# Nanobody substitutions at a loop and strand site of DFJ65_1685

The site examined on the UPF0102 protein DFJ65_1685, from Dermacoccaceae, posed a mixed chemical problem. A loop placed leucine and phenylalanine close to an arginine, beside strands bearing aliphatic and aromatic side chains. A nanobody therefore had to cover nonpolar surface while accommodating a positive charge. All structures, and all verdicts on whether a substitution helped binding, were computed rather than measured.

Target sequence: MDEEMTRHRRSLGAQGEEIAADYLRSLDWSLLERNWRCNEGELDMIAYDCETGAVVAVEVKTRNTAHFGRPVEHVGQDKIDRVHRLVRRWLYEQGLFAREVRVDLIGIVLVDDAVVDLEHLRDIA

Starting nanobody: EVKLVESGGGLVQPGGSLRLSCAASGSPVSKMLVGWYRQTPGKQRDLVADIEPFGLIKYGDSVKGRFTISRDNTKNTVYLQMNSLKPEDTAVYYCYGPPTPDLDYWGQGTQVTVSS

Residues were numbered sequentially along each chain, without an antibody numbering scheme. Each mutant was compared with the parent sequence, meaning the best design up to that point. Substitutions always refer to the binder.

## 1. I51V, K58N and P99R

Binder K58 in CDR2 lay against target R99, bringing like charges together, while I51 in CDR2 and P99 in CDR3 had no stable target contacts. The mutant was favored by the calculation and became the parent sequence. V51 still made no lasting contact, N58 only grazed target R99, and the new binder R99 brushed target G95 and F97. Relief of charge repulsion was a plausible cause, although the substitutions were not tested separately.

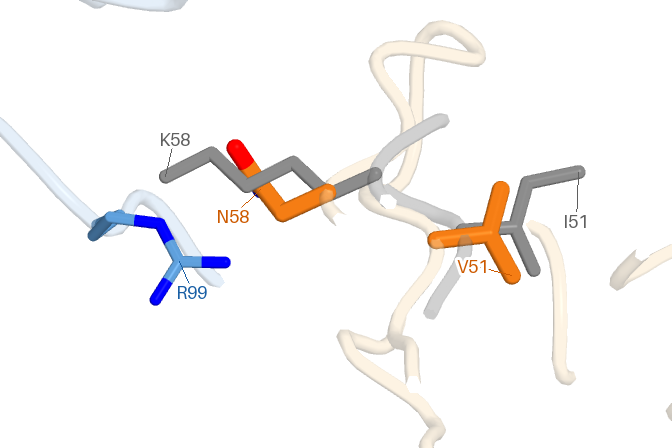
K58N and I51V are shown with target R99, with old side chains in gray, new ones in orange and target residues in blue. The close-ups each come from a single predicted structure, whose polar contacts are dashed; a bond that most other predictions lack is treated as absent in the text.

## 2. F54Y

Binder F54 in CDR2 packed against target L32, Y48 and L96. Tyrosine was predicted to impair binding and was not retained. No reliable pose emerged, but the added hydroxyl may have been difficult to accommodate in this largely nonpolar patch.

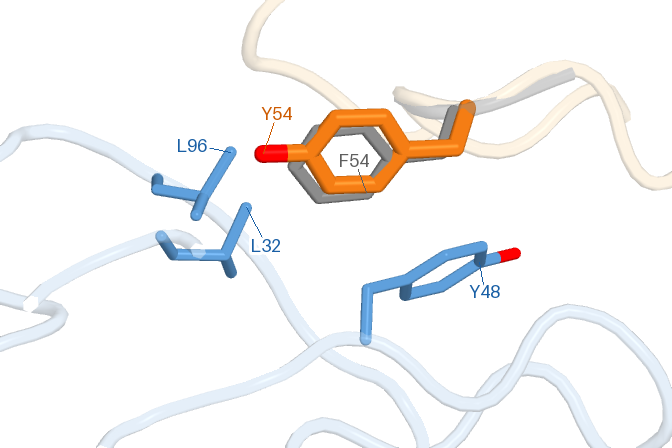
F54Y is shown with target L32, Y48 and L96.

## 3. L33I, D50E and F54S

Binder L33 in CDR1 rested on target F97, D50 in CDR2 formed a salt bridge with target R99, and F54 covered the nonpolar patch. The combination produced a large predicted loss and was discarded. The complex could not be modelled with confidence. Removal of the aromatic ring was a likely contributor, but altered branching at position 33 or a longer acid at position 50 could also have mattered.

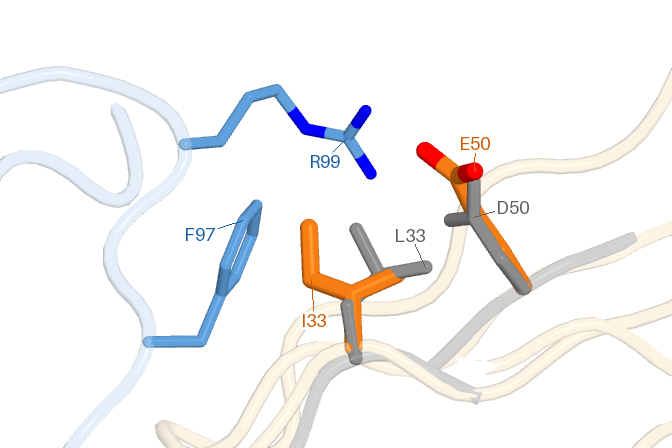
L33I and D50E are shown with target F97 and R99, with the mutant laid onto the parent's pose.

## 4. D50N, P53L and P98V

Alongside the salt bridge from binder D50, P53 in CDR2 contacted target L96 and F97, and P98 in CDR3 contacted target F97. The calculation strongly disfavored this mutant, leaving the parent sequence unchanged. Its binding mode was uncertain. Neutralizing D50 would have removed a charge partner of target R99, and replacing both prolines might have reshaped the loops, but these effects could not be separated.

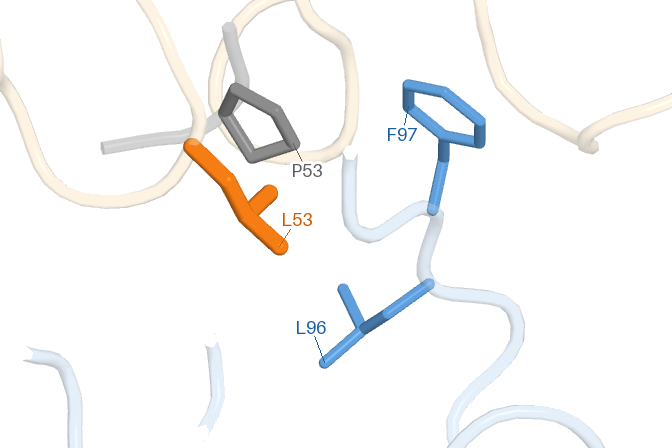
P53L is shown with target L96 and F97.

## 5. E52D

Binder E52 in CDR2 packed against target R99 and formed a salt bridge with it. Shortening this acid was predicted to be beneficial, and D52 was carried forward. It kept both interactions and added a hydrogen bond to target Y48. Binder F54 also reached target V55, and binder L56 gained a backbone hydrogen bond to target R99. The shorter side chain apparently let CDR2 settle more closely without sacrificing charge pairing.

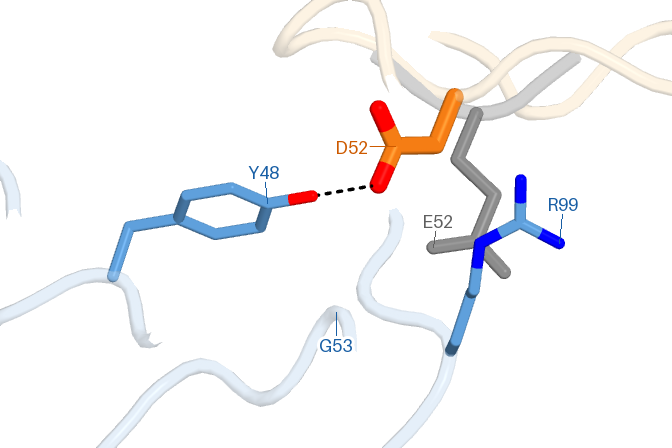
E52D is shown with target Y48, G53 and R99.

## 6. P98A

Binder P98 lay against the ring of target F97. Alanine gave a predicted gain and entered the parent sequence. A98 maintained the contact, and binder P101 now packed on target F97 as well. Removing the proline ring may have given CDR3 the room or freedom to close around the aromatic side chain.

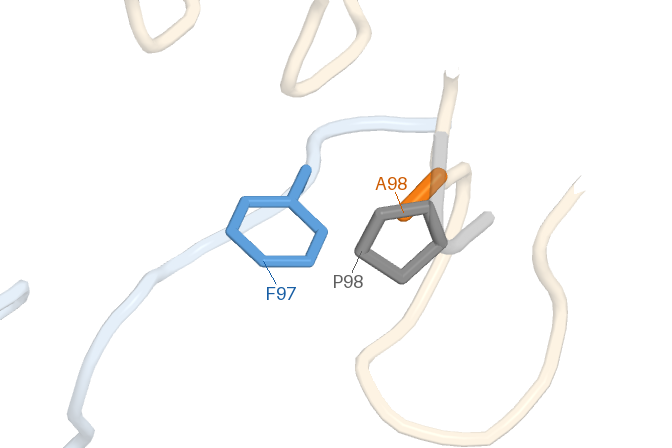
P98A is shown with target F97.

## 7. N58K, R99P and L103E

Binder N58 lightly touched target R99, binder R99 skimmed target L96 and F97, and L103 in CDR3 had no persistent contact. The substitutions, two of them reversions, were together predicted to be deleterious and were dropped. K58 again placed a positive charge against target R99, whereas P99 kept only marginal contacts and E103 made no stable ones. Renewed repulsion fitted the result, though the CDR3 changes could have contributed.

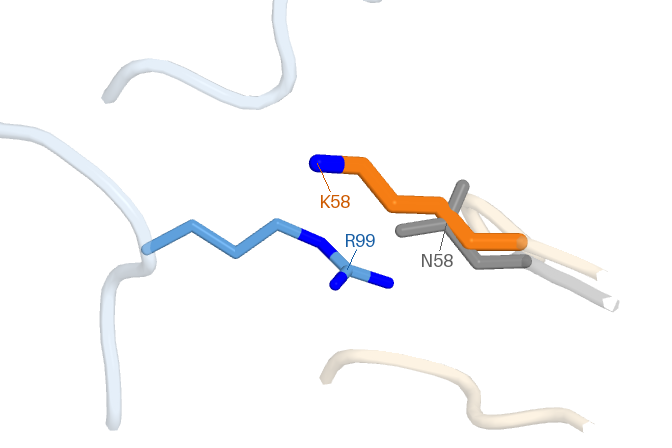
N58K is shown with target R99.

## 8. T100S

Binder T100 in CDR3 made only glancing contact with target F97. Serine was predicted to be neutral and was not adopted. S100 touched the same residue just as lightly, suggesting that the threonine methyl group contributed little. Elsewhere, binder F54 lost its packing on target L96 without an evident penalty.

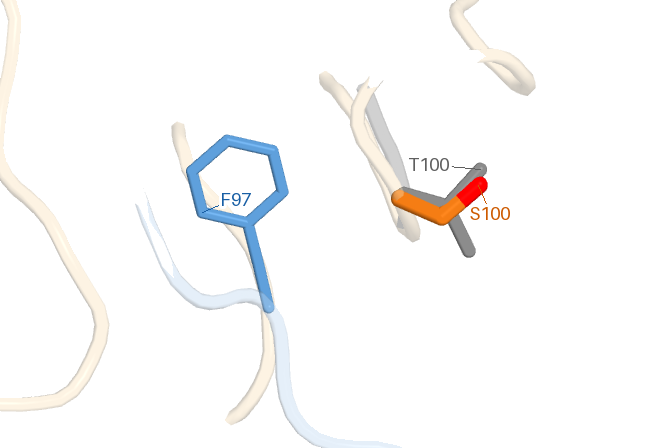
T100S is shown with target F97.

## 9. P53F

Binder P53 sat against target L96 and F97. Phenylalanine brought neither a clear predicted gain nor a loss, so proline remained. F53 kept those partners and extended to target L32, Y48, V55 and A98. Binder L33, D52 and F54 gained packing on target R99, Y48 and S30, respectively. However, binder F54 lost target V55 and L96, and binder P101 lost target F97. The new ring appeared to take over surface that was already covered, which may have offset its benefit.

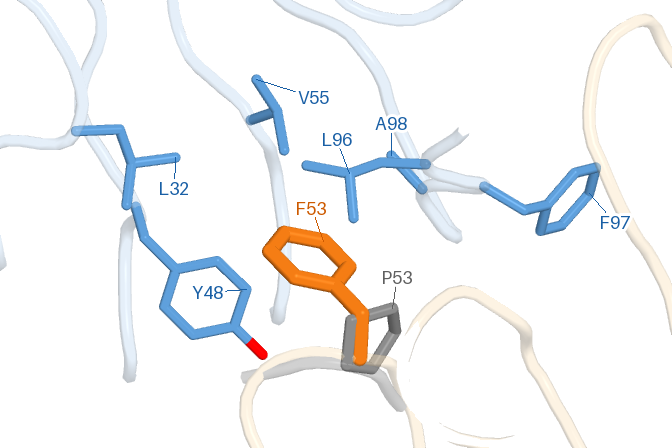
P53F is shown with target L32, Y48, V55, L96, F97 and A98.

## 10. S30I

Binder S30 in CDR1 just reached target L96. Predicted binding was essentially unchanged with isoleucine, and the parent sequence was kept. I30 formed no stable target contact, so its additional nonpolar surface probably went unused.

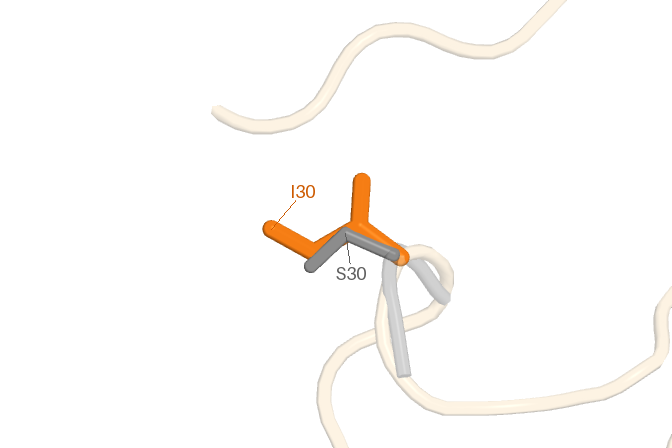
S30I is shown, with no target residue close enough to be drawn.

## 11. D52L

Binder D52 hydrogen-bonded to target Y48 and engaged target R99 through packing and a salt bridge. Leucine was disfavored by the calculation and was rejected. L52 packed on target F97 and R99, and binder L33 gained contact with that arginine, but both polar interactions at position 52 disappeared. The contacts of binder F54 with target V55 and of the binder L56 backbone with target R99 were also lost. Nonpolar packing seemed an inadequate replacement for a well-placed carboxylate.

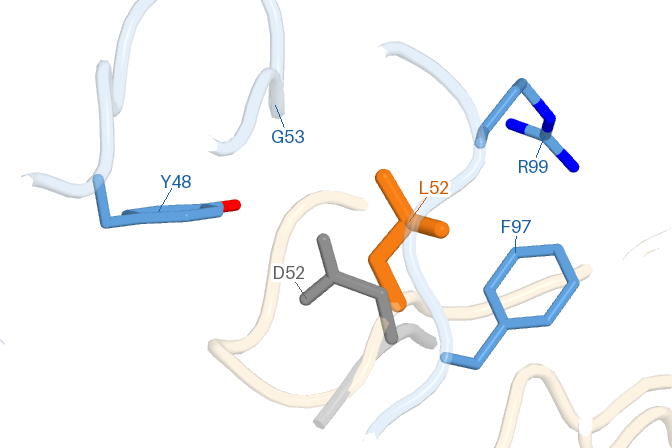
D52L is shown with target Y48, G53, F97 and R99.

## 12. L56G

Binder L56 in CDR2 engaged target R99 through a backbone hydrogen bond. Glycine was predicted to improve binding, and this mutant became the parent sequence. The hydrogen bond persisted, and binder D52 gained packing against target Y48. Because the interaction required no side chain, glycine may have preserved it while relieving crowding or backbone strain.

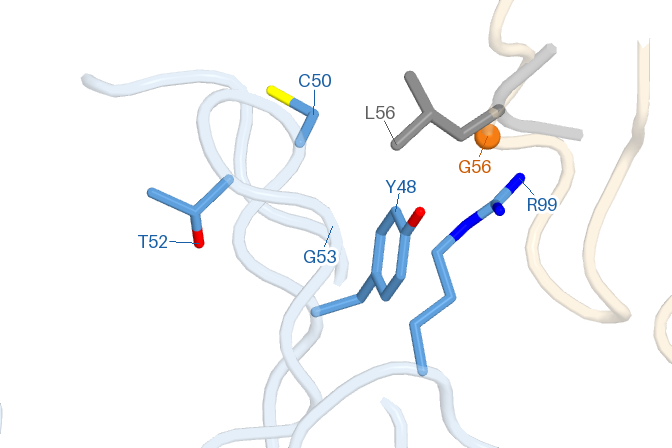
L56G is shown with target Y48, C50, T52, G53 and R99.

## 13. F54T

In this parent sequence, binder F54 spanned target L32, Y48, V55 and L96. Threonine was predicted to be strongly deleterious and was not kept. No dependable pose was obtained, but a small polar side chain would probably have left much of the patch uncovered. Together with F54Y, this suggested that the position needed both bulk and nonpolar character.

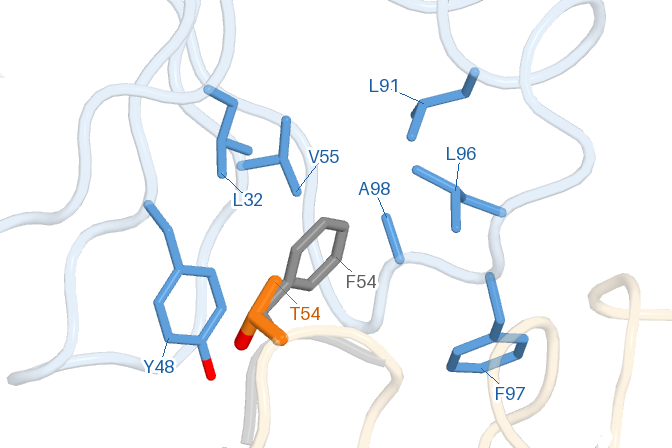
F54T is shown with target L32, Y48, V55, L91, L96, F97 and A98, with the mutant laid onto the parent's pose.

## 14. D50R, G56S and R99F

Binder D50 and the G56 backbone both engaged target R99, while binder R99 lightly contacted target L96 and F97. The mutant was predicted to impair binding severely and was set aside. It could not be placed confidently on the target. Charge reversal at position 50 offered the simplest explanation, since it would turn a salt bridge into repulsion, but the other substitutions could not be excluded.

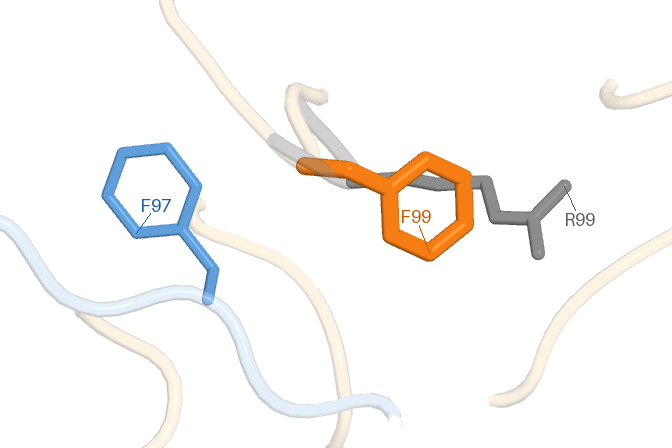
Binder R99F is shown with target F97, with the mutant laid onto the parent's pose.

## 15. G56L, N58K and R99P

These reversions replaced binder G56, whose backbone bonded to target R99, and binder N58 and R99, which touched the target only lightly. A large predicted loss followed, and the parent sequence stood. L56 kept the hydrogen bond and P99 remained marginal, but K58 again pressed against target R99. Binder D52 lost its packing on target Y48, and binder P53 lost target L96. Charge repulsion and a poorer CDR2 fit may have acted together.

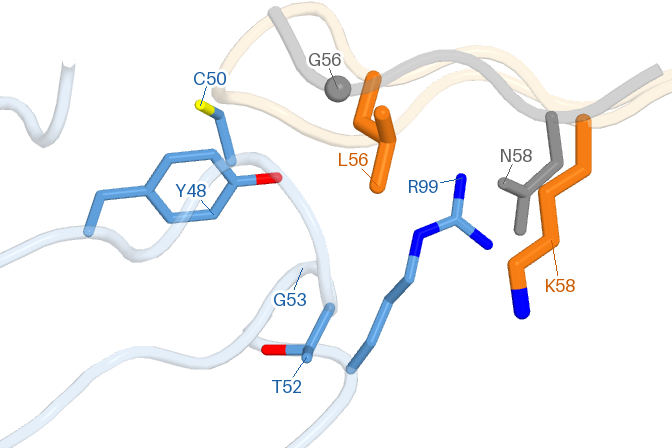
G56L and N58K are shown with target Y48, C50, T52, G53 and R99.

## 16. I57E

Binder I57 in CDR2 was in slight contact with target R99. The calculation was indifferent to glutamate, so isoleucine stayed. E57 likewise only grazed the arginine and formed no salt bridge, suggesting that an acid needed suitable geometry as well as proximity.

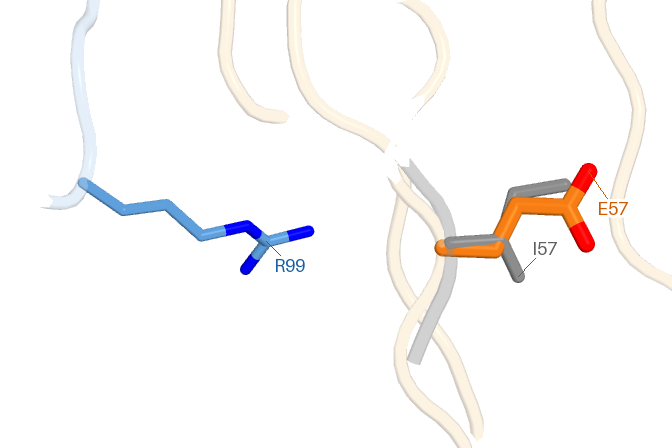
I57E is shown with target R99.

## 17. I57T

The same peripheral binder isoleucine, bordering target R99, was replaced with threonine. This substitution was predicted to be neutral and was not carried forward. T57 remained at the margin of the arginine, consistent with a position that depended little on its side chain.

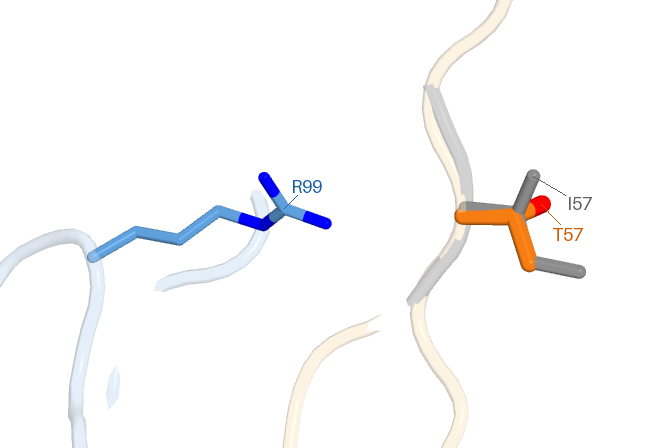
I57T is shown with target R99.

## Final design and requirements of the site

The best design was the mutant from step 12, which carried I51V, E52D, L56G, K58N, P98A and P99R. The calculation strongly favored it over the starting nanobody, and its interface was modelled with confidence.

Final nanobody: EVKLVESGGGLVQPGGSLRLSCAASGSPVSKMLVGWYRQTPGKQRDLVADVDPFGGINYGDSVKGRFTISRDNTKNTVYLQMNSLKPEDTAVYYCYGARTPDLDYWGQGTQVTVSS

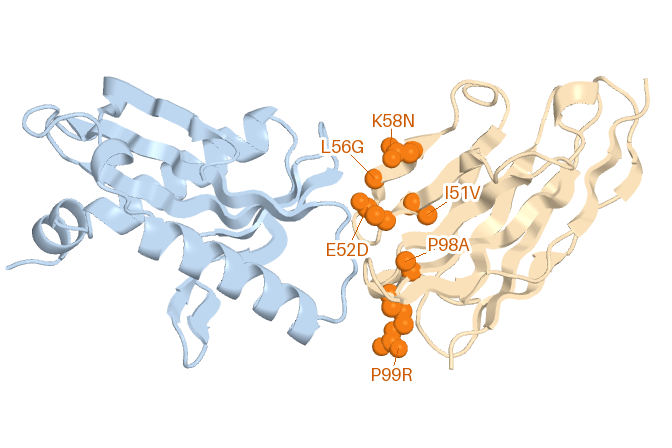
The final complex is shown with the target in pale blue, the binder in pale orange and side chains that differ from the start as orange spheres.

Around target R99, the predictions favored acids at binder positions 50 and 52, glycine at 56 and uncharged asparagine at 58. Aspartate surpassed both glutamate and leucine at position 52, where it also bonded to target Y48. The preferences at 50 and 58 were less certain because those positions changed only in combinations.

On the nonpolar surface, the predictions favored phenylalanine at binder position 54, covering target L32, Y48, V55 and L96, and alanine over proline at 98. Binder L33, P53, A98 and P101 together enclosed target F97. Binder K31, which was never varied, packed on target G95 and L96 and hydrogen-bonded to the backbone of target Q94 and F97.

The substitutions tried at binder positions 30, 53, 57 and 100 offered no predicted advantage on their own. The calculations argued against hydroxyl-bearing replacements for binder F54, loss of the acid at 52, leucine at 56 and, more tentatively, positive charge facing target R99.